# Side-chain swaps in a nanobody against a BLUF domain-containing protein

The target, from a Brevundimonas BLUF domain-containing protein: MTSPIERIVYRSDAVALSEGPIDVSGIVSTSVRNNAKRRVTGALALRDGTFVQVLEGDPEVLTALLETLEGDDRHRNVRVLARWPVQAQLFMGWAMALVDTRGLSAHHSKLLTQTGSGAQVTGVMIDLASARLGSMI

The starting binder, a 119-residue nanobody: EVQLVESGGGLVQPGGSLTLSCAASGFTFNRLFSAWYRQAPGKKRELVAGINIMGFTRYMDSVKGRFTISRDNAKNSVYLQMNSLRAEDTAVYYCATTYIRDYAPFDVWGQGTLVTVSS

Backbone model:
Amino acid sequence: MTSPIERIVYRSDAVALSEGPIDVSGIVSTSVRNNAKRRVTGALALRDGTFVQVLEGDPEVLTALLETLEGDDRHRNVRVLARWPVQAQLFMGWAMALVDTRGLSAHHSKLLTQTGSGAQVTGVMIDLASARLGSMI
Amino acid sequence: EVQLVESGGGLVQPGGSLTLSCAASGFTFNRLFSAWYRQAPGKKRELVAGINIMGFTRYMDSVKGRFTISRDNAKNSVYLQMNSLRAEDTAVYYCATTYIRDYAPFDVWGQGTLVTVSS
């Protein structure tokens, strides 16, 4: 592989900047534009006030993106679960898939937001993105 | 345990065509990502073409327009159609797939099939 690819998985606590629901659609639109330009792929979920995100791409790009995300007021307490080299971008075709967590089993929800390793979270997120466990929004 | 078997390699003249096949045996039907990699002597293994579970594809620049990756989920197989072959395409070609094991992605590699492009 001529260019290394890495995957980052993180969780964070969602923050509403005003009265009303968290602005997930705005986050996704911005991410799609920016990630496509930088060949970043991934998925984002929101469940029980927790954001879960998988990001894939060039290591230097991901480092800069993570620094930007850590400064974003729409969440706090960014916790990187894992960062590791990978052979390919599993979320190819999705600059940022927003995955639907409604109807997710309690077990999969717990893996996603609480107990799962970075690899397990990746597995749940790709299954959601491919509609194996749920629907894409 | 999933095993991958490549076939279809061989000697071919420049400008010729070849179809590589990768058949999976074992437990899994859920290929998240399948790909062909190649490695020429003394060089690093590089991604040639990939296809994900949704059917999205990616190709290295030098093969785009000449190679086509496809899959047949019913036969648990992935194919690489290689057209307009060049000497630089000479390499051992490896099939790889990613599937879910214990809730996590797990990669499996084949043993490789040699493609030689020579007059």
């Amino acid at each position: 592989m001529t260019s290394p690819i890495e995957r980052i998985v993180y969780r964070s606590d969602a923050v509403a900047l005003s009265e009303g629901p968290i602005d997930v659609s705005g986050i996704v639109s911005t991410s799609v534009r920016n990630n496509a330009k930088r060949r970043v792929t991934g998925a984002l979920a929101l469940r029980d006030g927790t954001f879960v995100q998988v990001l894939e791409g060039d290591p230097e790009v991901l480092t800069a993106l993570l620094e930007t995300l850590e400064g974003d007021d729409r969440h706090r307490n960014v916790r990187v679960l894992a960062r590791w080299p990978v052979q390919a971008q599993l979320f190819m075709g999705w600059a940022m898939a927003l995955v639907d967590t409604r109807g997710l089993s309690a077990h999969h929800s717990k893996l996603l937001t609480q107990t799962g390793s970075g690899a397990q979270v990746t597995g749940v997120m790709i299954d959601l993105a491919s509609a194996r466990l749920g629907s894409m929004i | 345990e999933v095993q991958l078997v490549e076939s279809g390699g061989g000697l071919v003249q420049p400008g010729g065509s070849l179809t590589l096949s990768c058949a999976a045996s074992g437990f899994t039907f859920n290929r998240l990502f399948s790909a062909w990699y190649r490695q020429a002597p003394g060089k690093k293994r590089e991604l040639v073409a990939g296809i994900n579970i949704m059917g999205f594809t990616r190709y290295m620049d030098s093969v785009k327009g000449r190679f086509t990756i496809s899959r047949d989920n019913a036969k648990n197989s992935v194919y690489l159609q290689m057209n307009s072959l060049r000497a630089e395409d000479t390499a051992v070609y490896y099939c790889a797939t990613t599937y879910i094991r214990d809730y996590a992605p797990f990669d499996v590699w084949g043993q490789g099939t040699l493609v030689t492009v020579s007059s």

The site combines a target loop, Q87 to W94, with helical surfaces spanning H107 to L111 and A119 to S130. The loop offers hydrophobic side chains such as L90, M92 and W94, while the helices mix polar and nonpolar groups. The nanobody meets them with its three binding loops, CDR1, CDR2 and CDR3. Numbering is sequential along each chain and follows no antibody scheme.

All structures and binding outcomes here are computational estimates, and none has been measured. Each design is made from, and compared with, the best one so far, called the parent sequence.

## N30Q and T98V

The binder is altered by N30Q and T98V, and its predicted grip loosens greatly. In the parent sequence, N30 in CDR1 rests against target R132, and T98 in CDR3 against target L90. The variant cannot be placed reliably, so neither the longer amide nor the missing hydroxyl can be singled out.

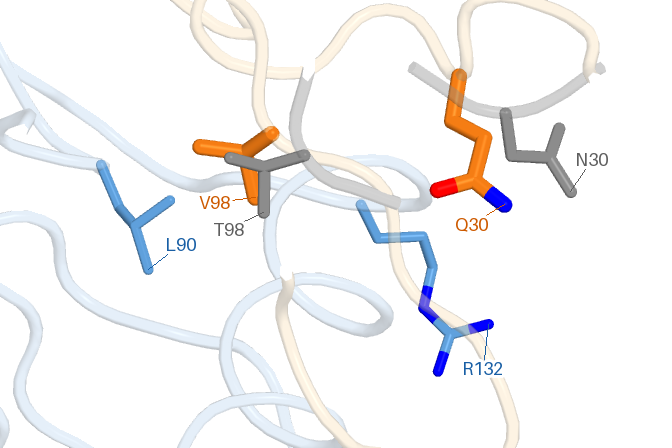
T98V and N30Q near target L90 and R132, with old side chains gray, new ones orange and target residues blue. The close-ups each come from a single predicted structure, whose polar contacts are dashed; some don't hold up in repeat predictions, and the text doesn't count them.

## R58M and D107Q

In the R58M and D107Q variant, predicted recognition is poorer. Binder R58 in CDR2 hydrogen-bonds to target Q89 and lies against M92, whereas methionine only grazes M92. Binder position 107 in CDR3 brushes target Q87 before and after. Each swap removes a charge, and either could be responsible.

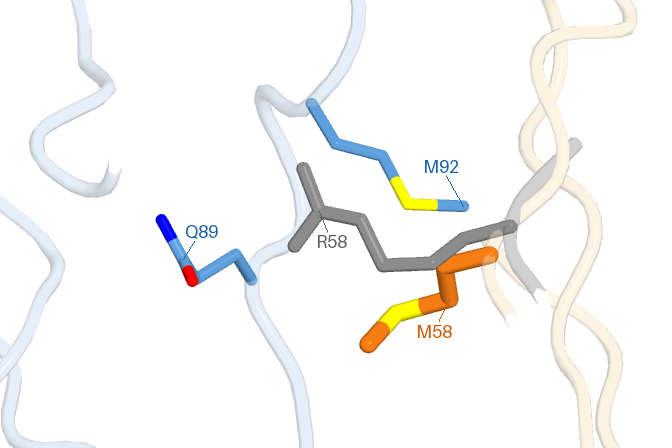
R58M beside target Q89 and M92.

## N52V

The binder with N52V is expected to bind far less avidly. N52 in CDR2 sits against target M92 and hydrogen-bonds to its backbone. Valine's side chain cannot make that bond, which may be why no dependable binding arrangement emerges.

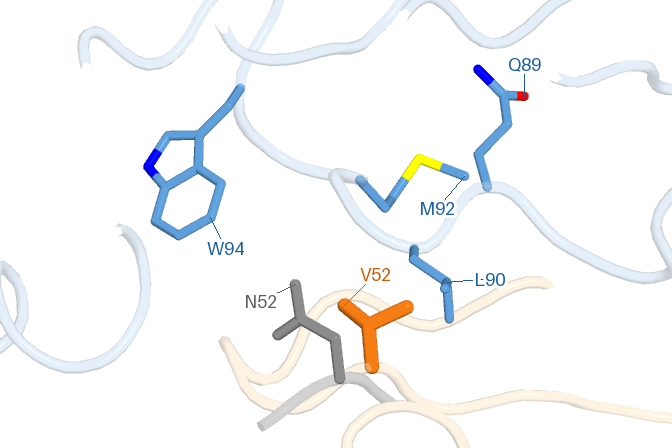
N52V with target Q89, L90, M92 and W94.

## P105S

P105S amounts to a large predicted setback. The proline ring in CDR3 touches target L90, A119 and T122, bridging loop and helix. With serine, the binder's position becomes uncertain. A small polar residue probably sacrifices both nonpolar contact and the backbone stiffness that proline supplies.

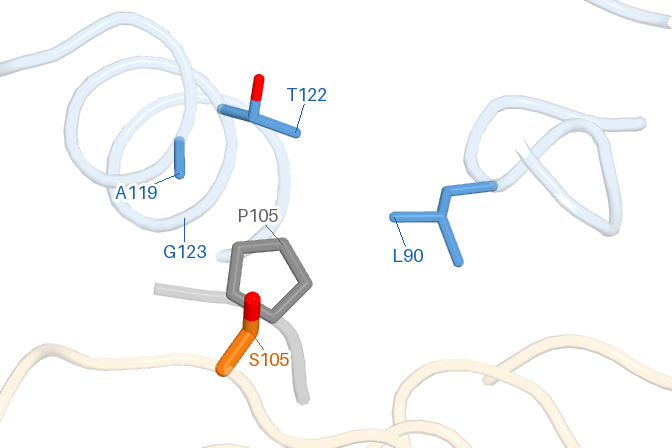
P105S, laid onto the parent's pose, with target L90, A119, T122 and G123.

## R58F and Y103G

R58F with Y103G versus the parent sequence: a large predicted advantage to the parent. Binder Y103 in CDR3 hydrogen-bonds to target H107 and nestles against H107, H108, L111 and Q120. Glycine removes that whole side chain, while phenylalanine at 58 cannot keep the bond to target Q89. The variant has no trustworthy placement, and the two effects cannot be separated.

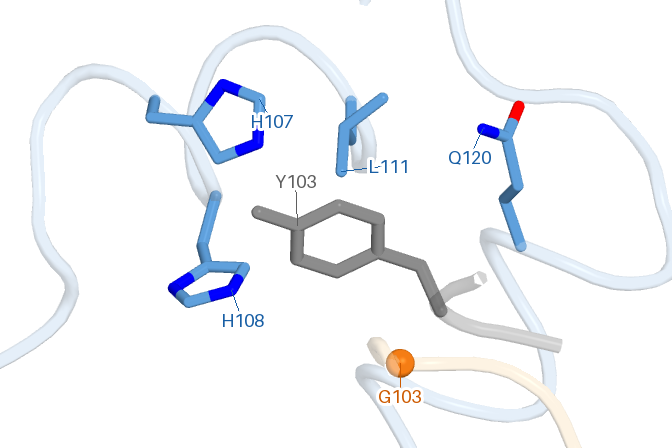
Y103G with target H107, H108, L111 and Q120.

## R58Q

The R58Q variant is predicted to be about as good a binder as the parent sequence, which is retained. Glutamine only skims target Q89 and M92, and binder F33 also loses its contact with M92. Arginine's charge and its hydrogen bond to Q89 therefore appear dispensable here.

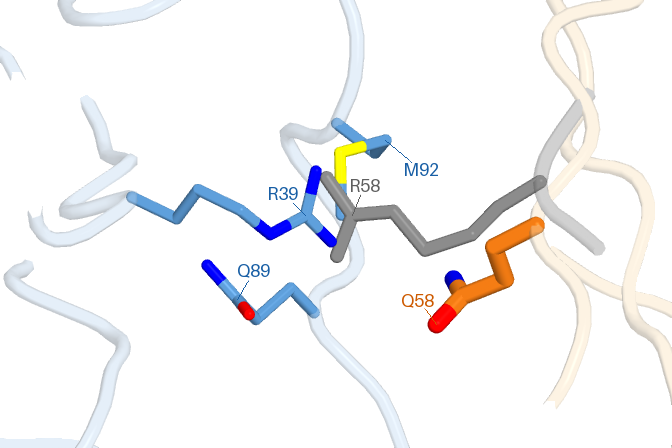
R58Q near target R39, Q89 and M92.

## L32W and F33Y

CDR1 is altered by L32W and F33Y, and the modelled grip tightens. Binder L32 contacts just target I126. Tryptophan reaches L90, F91, W94, I126, A129 and S130, and hydrogen-bonds to the L90 backbone. Its broad ring and NH donor seem well suited to this junction of loop and helix.

Binder Y33 keeps phenylalanine's contacts with target A88, L90 and M92. Elsewhere, binder M54 gains target L133 and binder I100 gains I126 and D127, while binder F56 loses M92. The contacts point toward tryptophan, although this design does not isolate it. Both swaps carry forward.

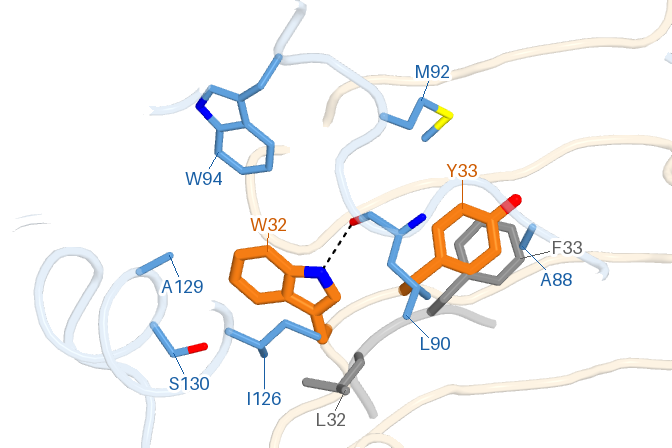
L32W and F33Y among target A88, L90, M92, W94, I126, A129 and S130.

## N30V and T98I

With N30V and T98I, predicted recognition is far poorer than in the new parent sequence. Binder N30 now has no steady partner, while T98 still meets target L90. The variant finds no convincing position. Both designs that make 98 purely nonpolar fare badly, hinting that its hydroxyl matters, but both also change position 30.

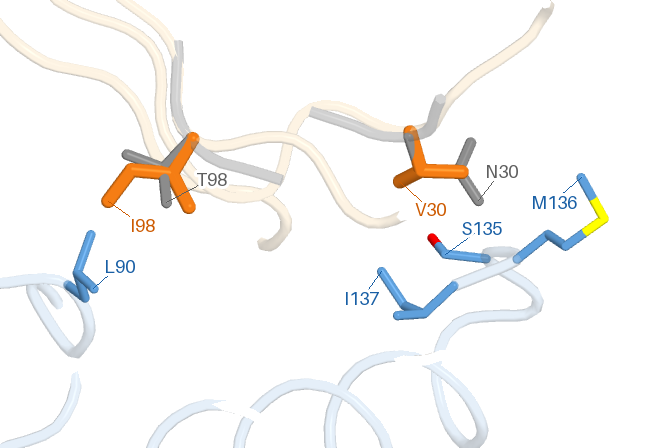
N30V and T98I, laid onto the parent's pose, with target L90, S135, M136 and I137.

## Y33F and I100V

The binder with Y33F and I100V is expected to bind more avidly, and it becomes the parent sequence. The restored F33 still meets target A88, L90 and M92, and the smaller V100 in CDR3 still meets G123, I126 and D127. Binder P105 gains target G123 and I126, although Y103 loses its bond to target H107. The trimmed side chains may let CDR3 settle against the helix, but neither swap can take the credit alone.

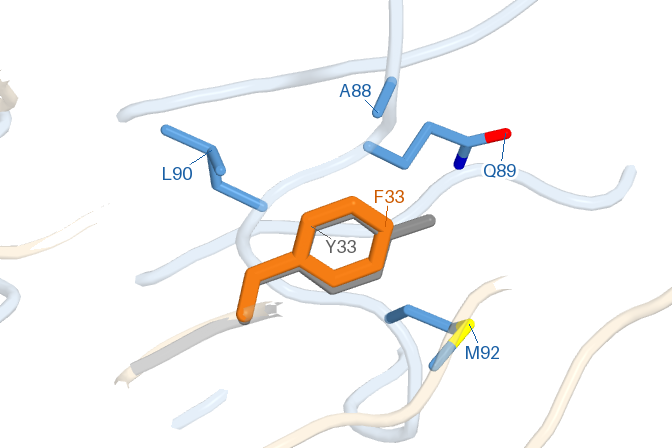
Y33F beside target A88, Q89, L90 and M92.

## F56L and Y103T

Together, F56L and Y103T are a large predicted setback. In the parent sequence, F56 in CDR2 covers target G93, and Y103 lies against target H107, H108 and L111. The variant yields no reliable complex. Losing flat aromatic surface at either position is a plausible cause.

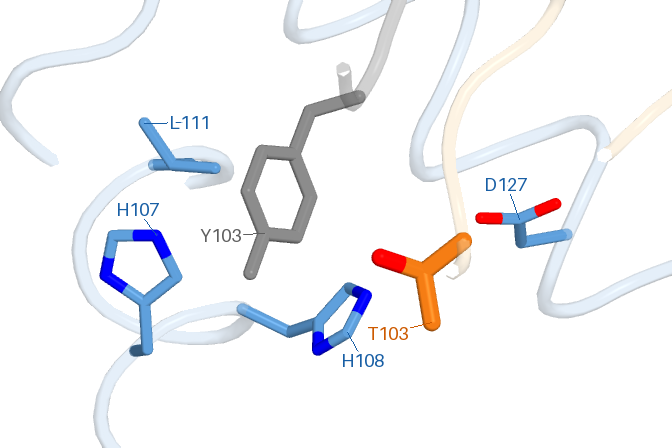
Y103T, laid onto the parent's pose, with target H107, H108, L111 and D127.

## W32F

W32F versus the parent sequence: the predicted advantage goes to the parent. Phenylalanine touches target I126, D127 and S130, but gives up L90, F91, W94, A129 and the backbone hydrogen bond. Binder F33 and V100 also lose contacts, while I53 and Y103 gain some. This single swap suggests that an aromatic ring alone cannot replace tryptophan's reach and NH donor.

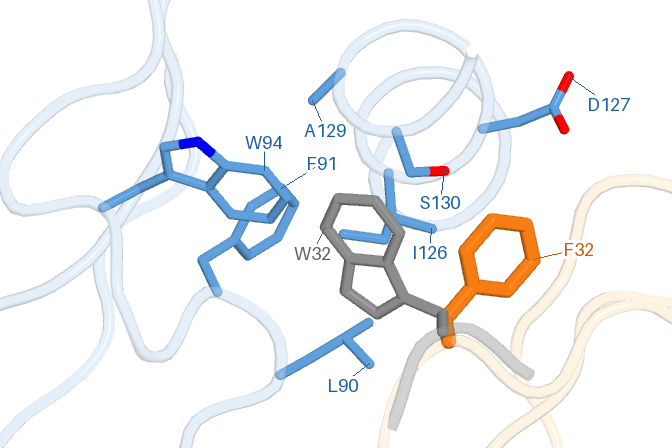
W32F among target L90, F91, W94, I126, D127, A129 and S130.

## A104H

The A104H variant is predicted to be a far worse binder. Both side chains touch target A119, but neighboring binder P105 loses target L90 and I126. Binder Y103 gains a bond to target H108 and contact with V124. The bulkier histidine may shift CDR3 enough to unseat the proline.

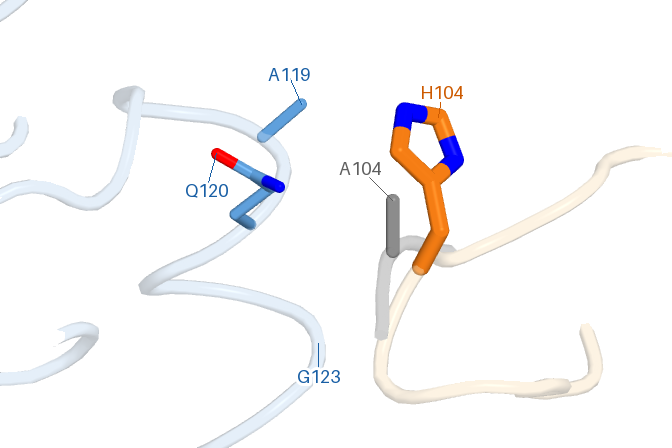
A104H near target A119, Q120 and G123.

## F33H

The binder is altered by F33H, and its computed grip loosens sharply. F33 lies on the nonpolar patch of target A88, L90 and M92, whereas the variant has no settled position. Histidine keeps a ring, but one probably too small and polar for this patch.

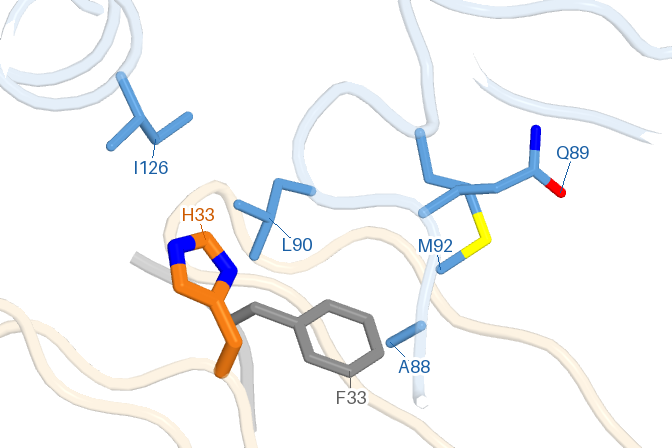
F33H with target A88, Q89, L90, M92 and I126.

## F33K and I51L

In the F33K and I51L variant, predicted recognition is far poorer, with no dependable placement. Lysine brings a charge to the same nonpolar patch, while binder I51 in CDR2 only grazes target M92 in the parent sequence. The F33H result makes position 33 the likelier cause, without clearing I51L.

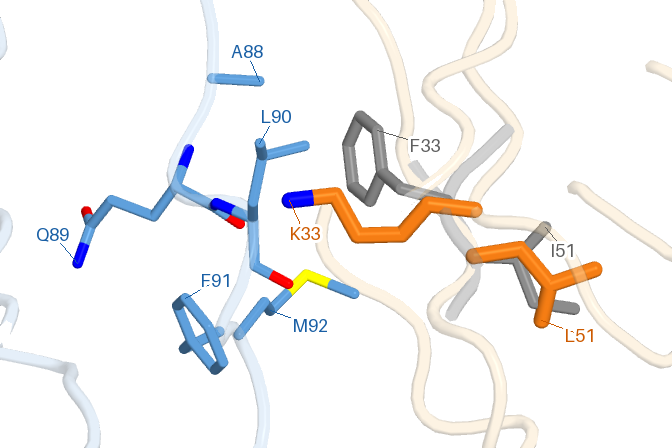
F33K and I51L, laid onto the parent's pose, with target A88 through M92.

## D107L

The binder with D107L is expected to bind more avidly, and the swap carries forward. Aspartate has no steady target contact in the parent sequence, and leucine only lightly touches Q87, A88 and L90. Elsewhere, binder framework residue Y37 gains a hydrogen bond to the target Q87 backbone, and binder Y103 regains its H107 bond and Q120 contact. Binder N52 and T98 lose their packing against M92 and L90, respectively. The benefit may be indirect, with removal of a charge letting the framework approach the target loop.

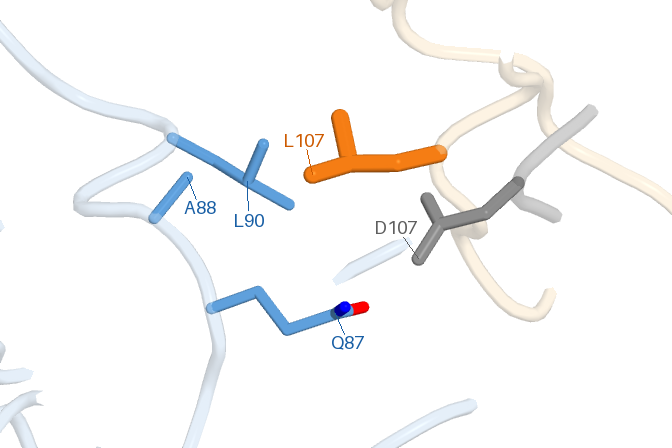
D107L beside target Q87, A88 and L90.

## F33I and V100T

F33I with V100T adds up to a large predicted setback. Binder I33 contacts target M92, W94 and S130, leaving A88 and L90. Binder W32 loses target F91, and N52 loses W94. New hydrogen bonds, from binder T100 to target D127 and from Y103 to H108, do not rescue the design. Disturbed packing on the target loop is a likely cause, though the swaps are not separated.

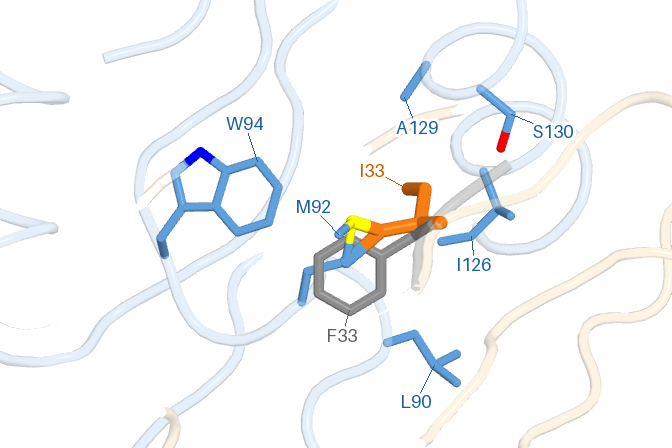
F33I, with the parent laid onto the new pose, near target L90, M92, W94, I126, A129 and S130.

## N52T

N52T versus the parent sequence: the prediction strongly favors the parent. Binder N52 bonds to the target M92 backbone and now rests against W94, while the variant cannot be positioned with confidence. Threonine is polar but, like valine, short and branched near the backbone, so it may lack the amide's reach and geometry.

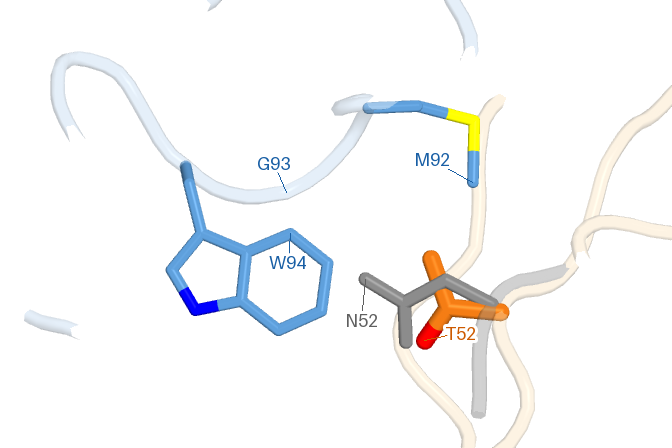
N52T, laid onto the parent's pose, with target M92, G93 and W94.

## Y103T

The Y103T variant is predicted to be a worse binder. Threonine keeps target L111 and Q120 but loses H107, H108 and V124, along with the hydrogen bond to H107 and a backbone-to-backbone bond with G123. Tyrosine's long aromatic side chain seems better able to span these helical surfaces. The drop is milder than with F56L included, though the parent sequence also differs.

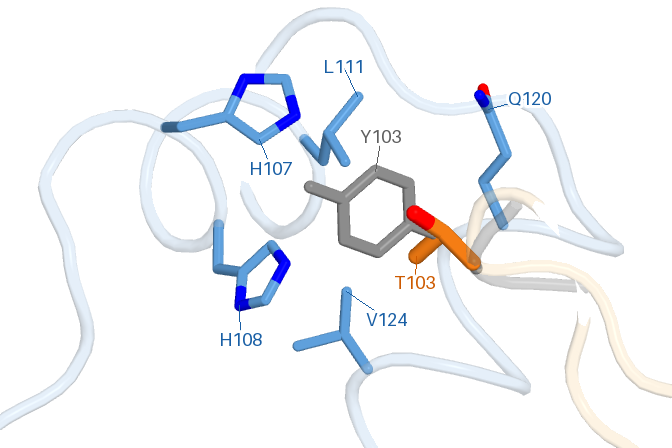
Y103T with target H107, H108, L111, Q120 and V124.

## The best design and what this target wants

The best design carries L32W, I100V and D107L: EVQLVESGGGLVQPGGSLTLSCAASGFTFNRWFSAWYRQAPGKKRELVAGINIMGFTRYMDSVKGRFTISRDNAKNSVYLQMNSLRAEDTAVYYCATTYVRDYAPFLVWGQGTLVTVSS

It is predicted to bind far better than the starting nanobody, and its interface is modelled with confidence.

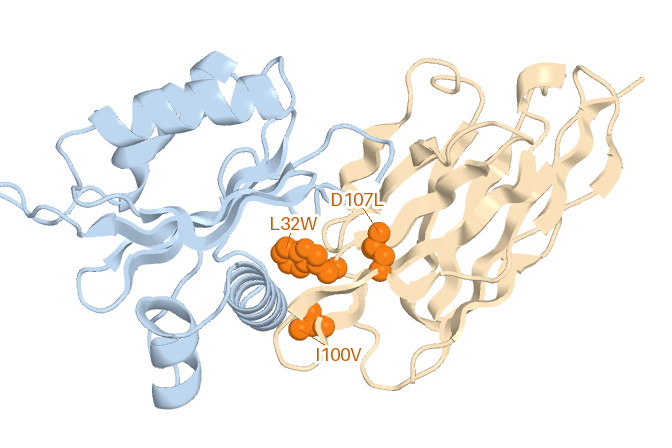
The final complex, with the target pale blue, the binder pale orange and side chains that differ from the start as orange spheres.

Along the target loop, the predictions favor nonpolar packing combined with hydrogen bonds to the backbone. Tryptophan at binder position 32 joins loop to helix and bonds to target L90. Phenylalanine at 33 covers target A88, L90 and M92, where tyrosine also appears tolerated. Asparagine at 52 supplies the bond to target M92.

On the helical side, they favor tyrosine at binder position 103, a small alanine at 104 and proline at 105. Valine suits 100, though it is never tested alone. At the edge of the site, leucine is preferred to aspartate at 107, and 58 accepts glutamine.

The predictions argue against histidine at 33 or 104, short branched residues at 52, serine at 105, and smaller side chains at 32 or 103. Paired swaps also suggest caution with nonaromatic residues at 33 and with changes at 30, 56 and 98.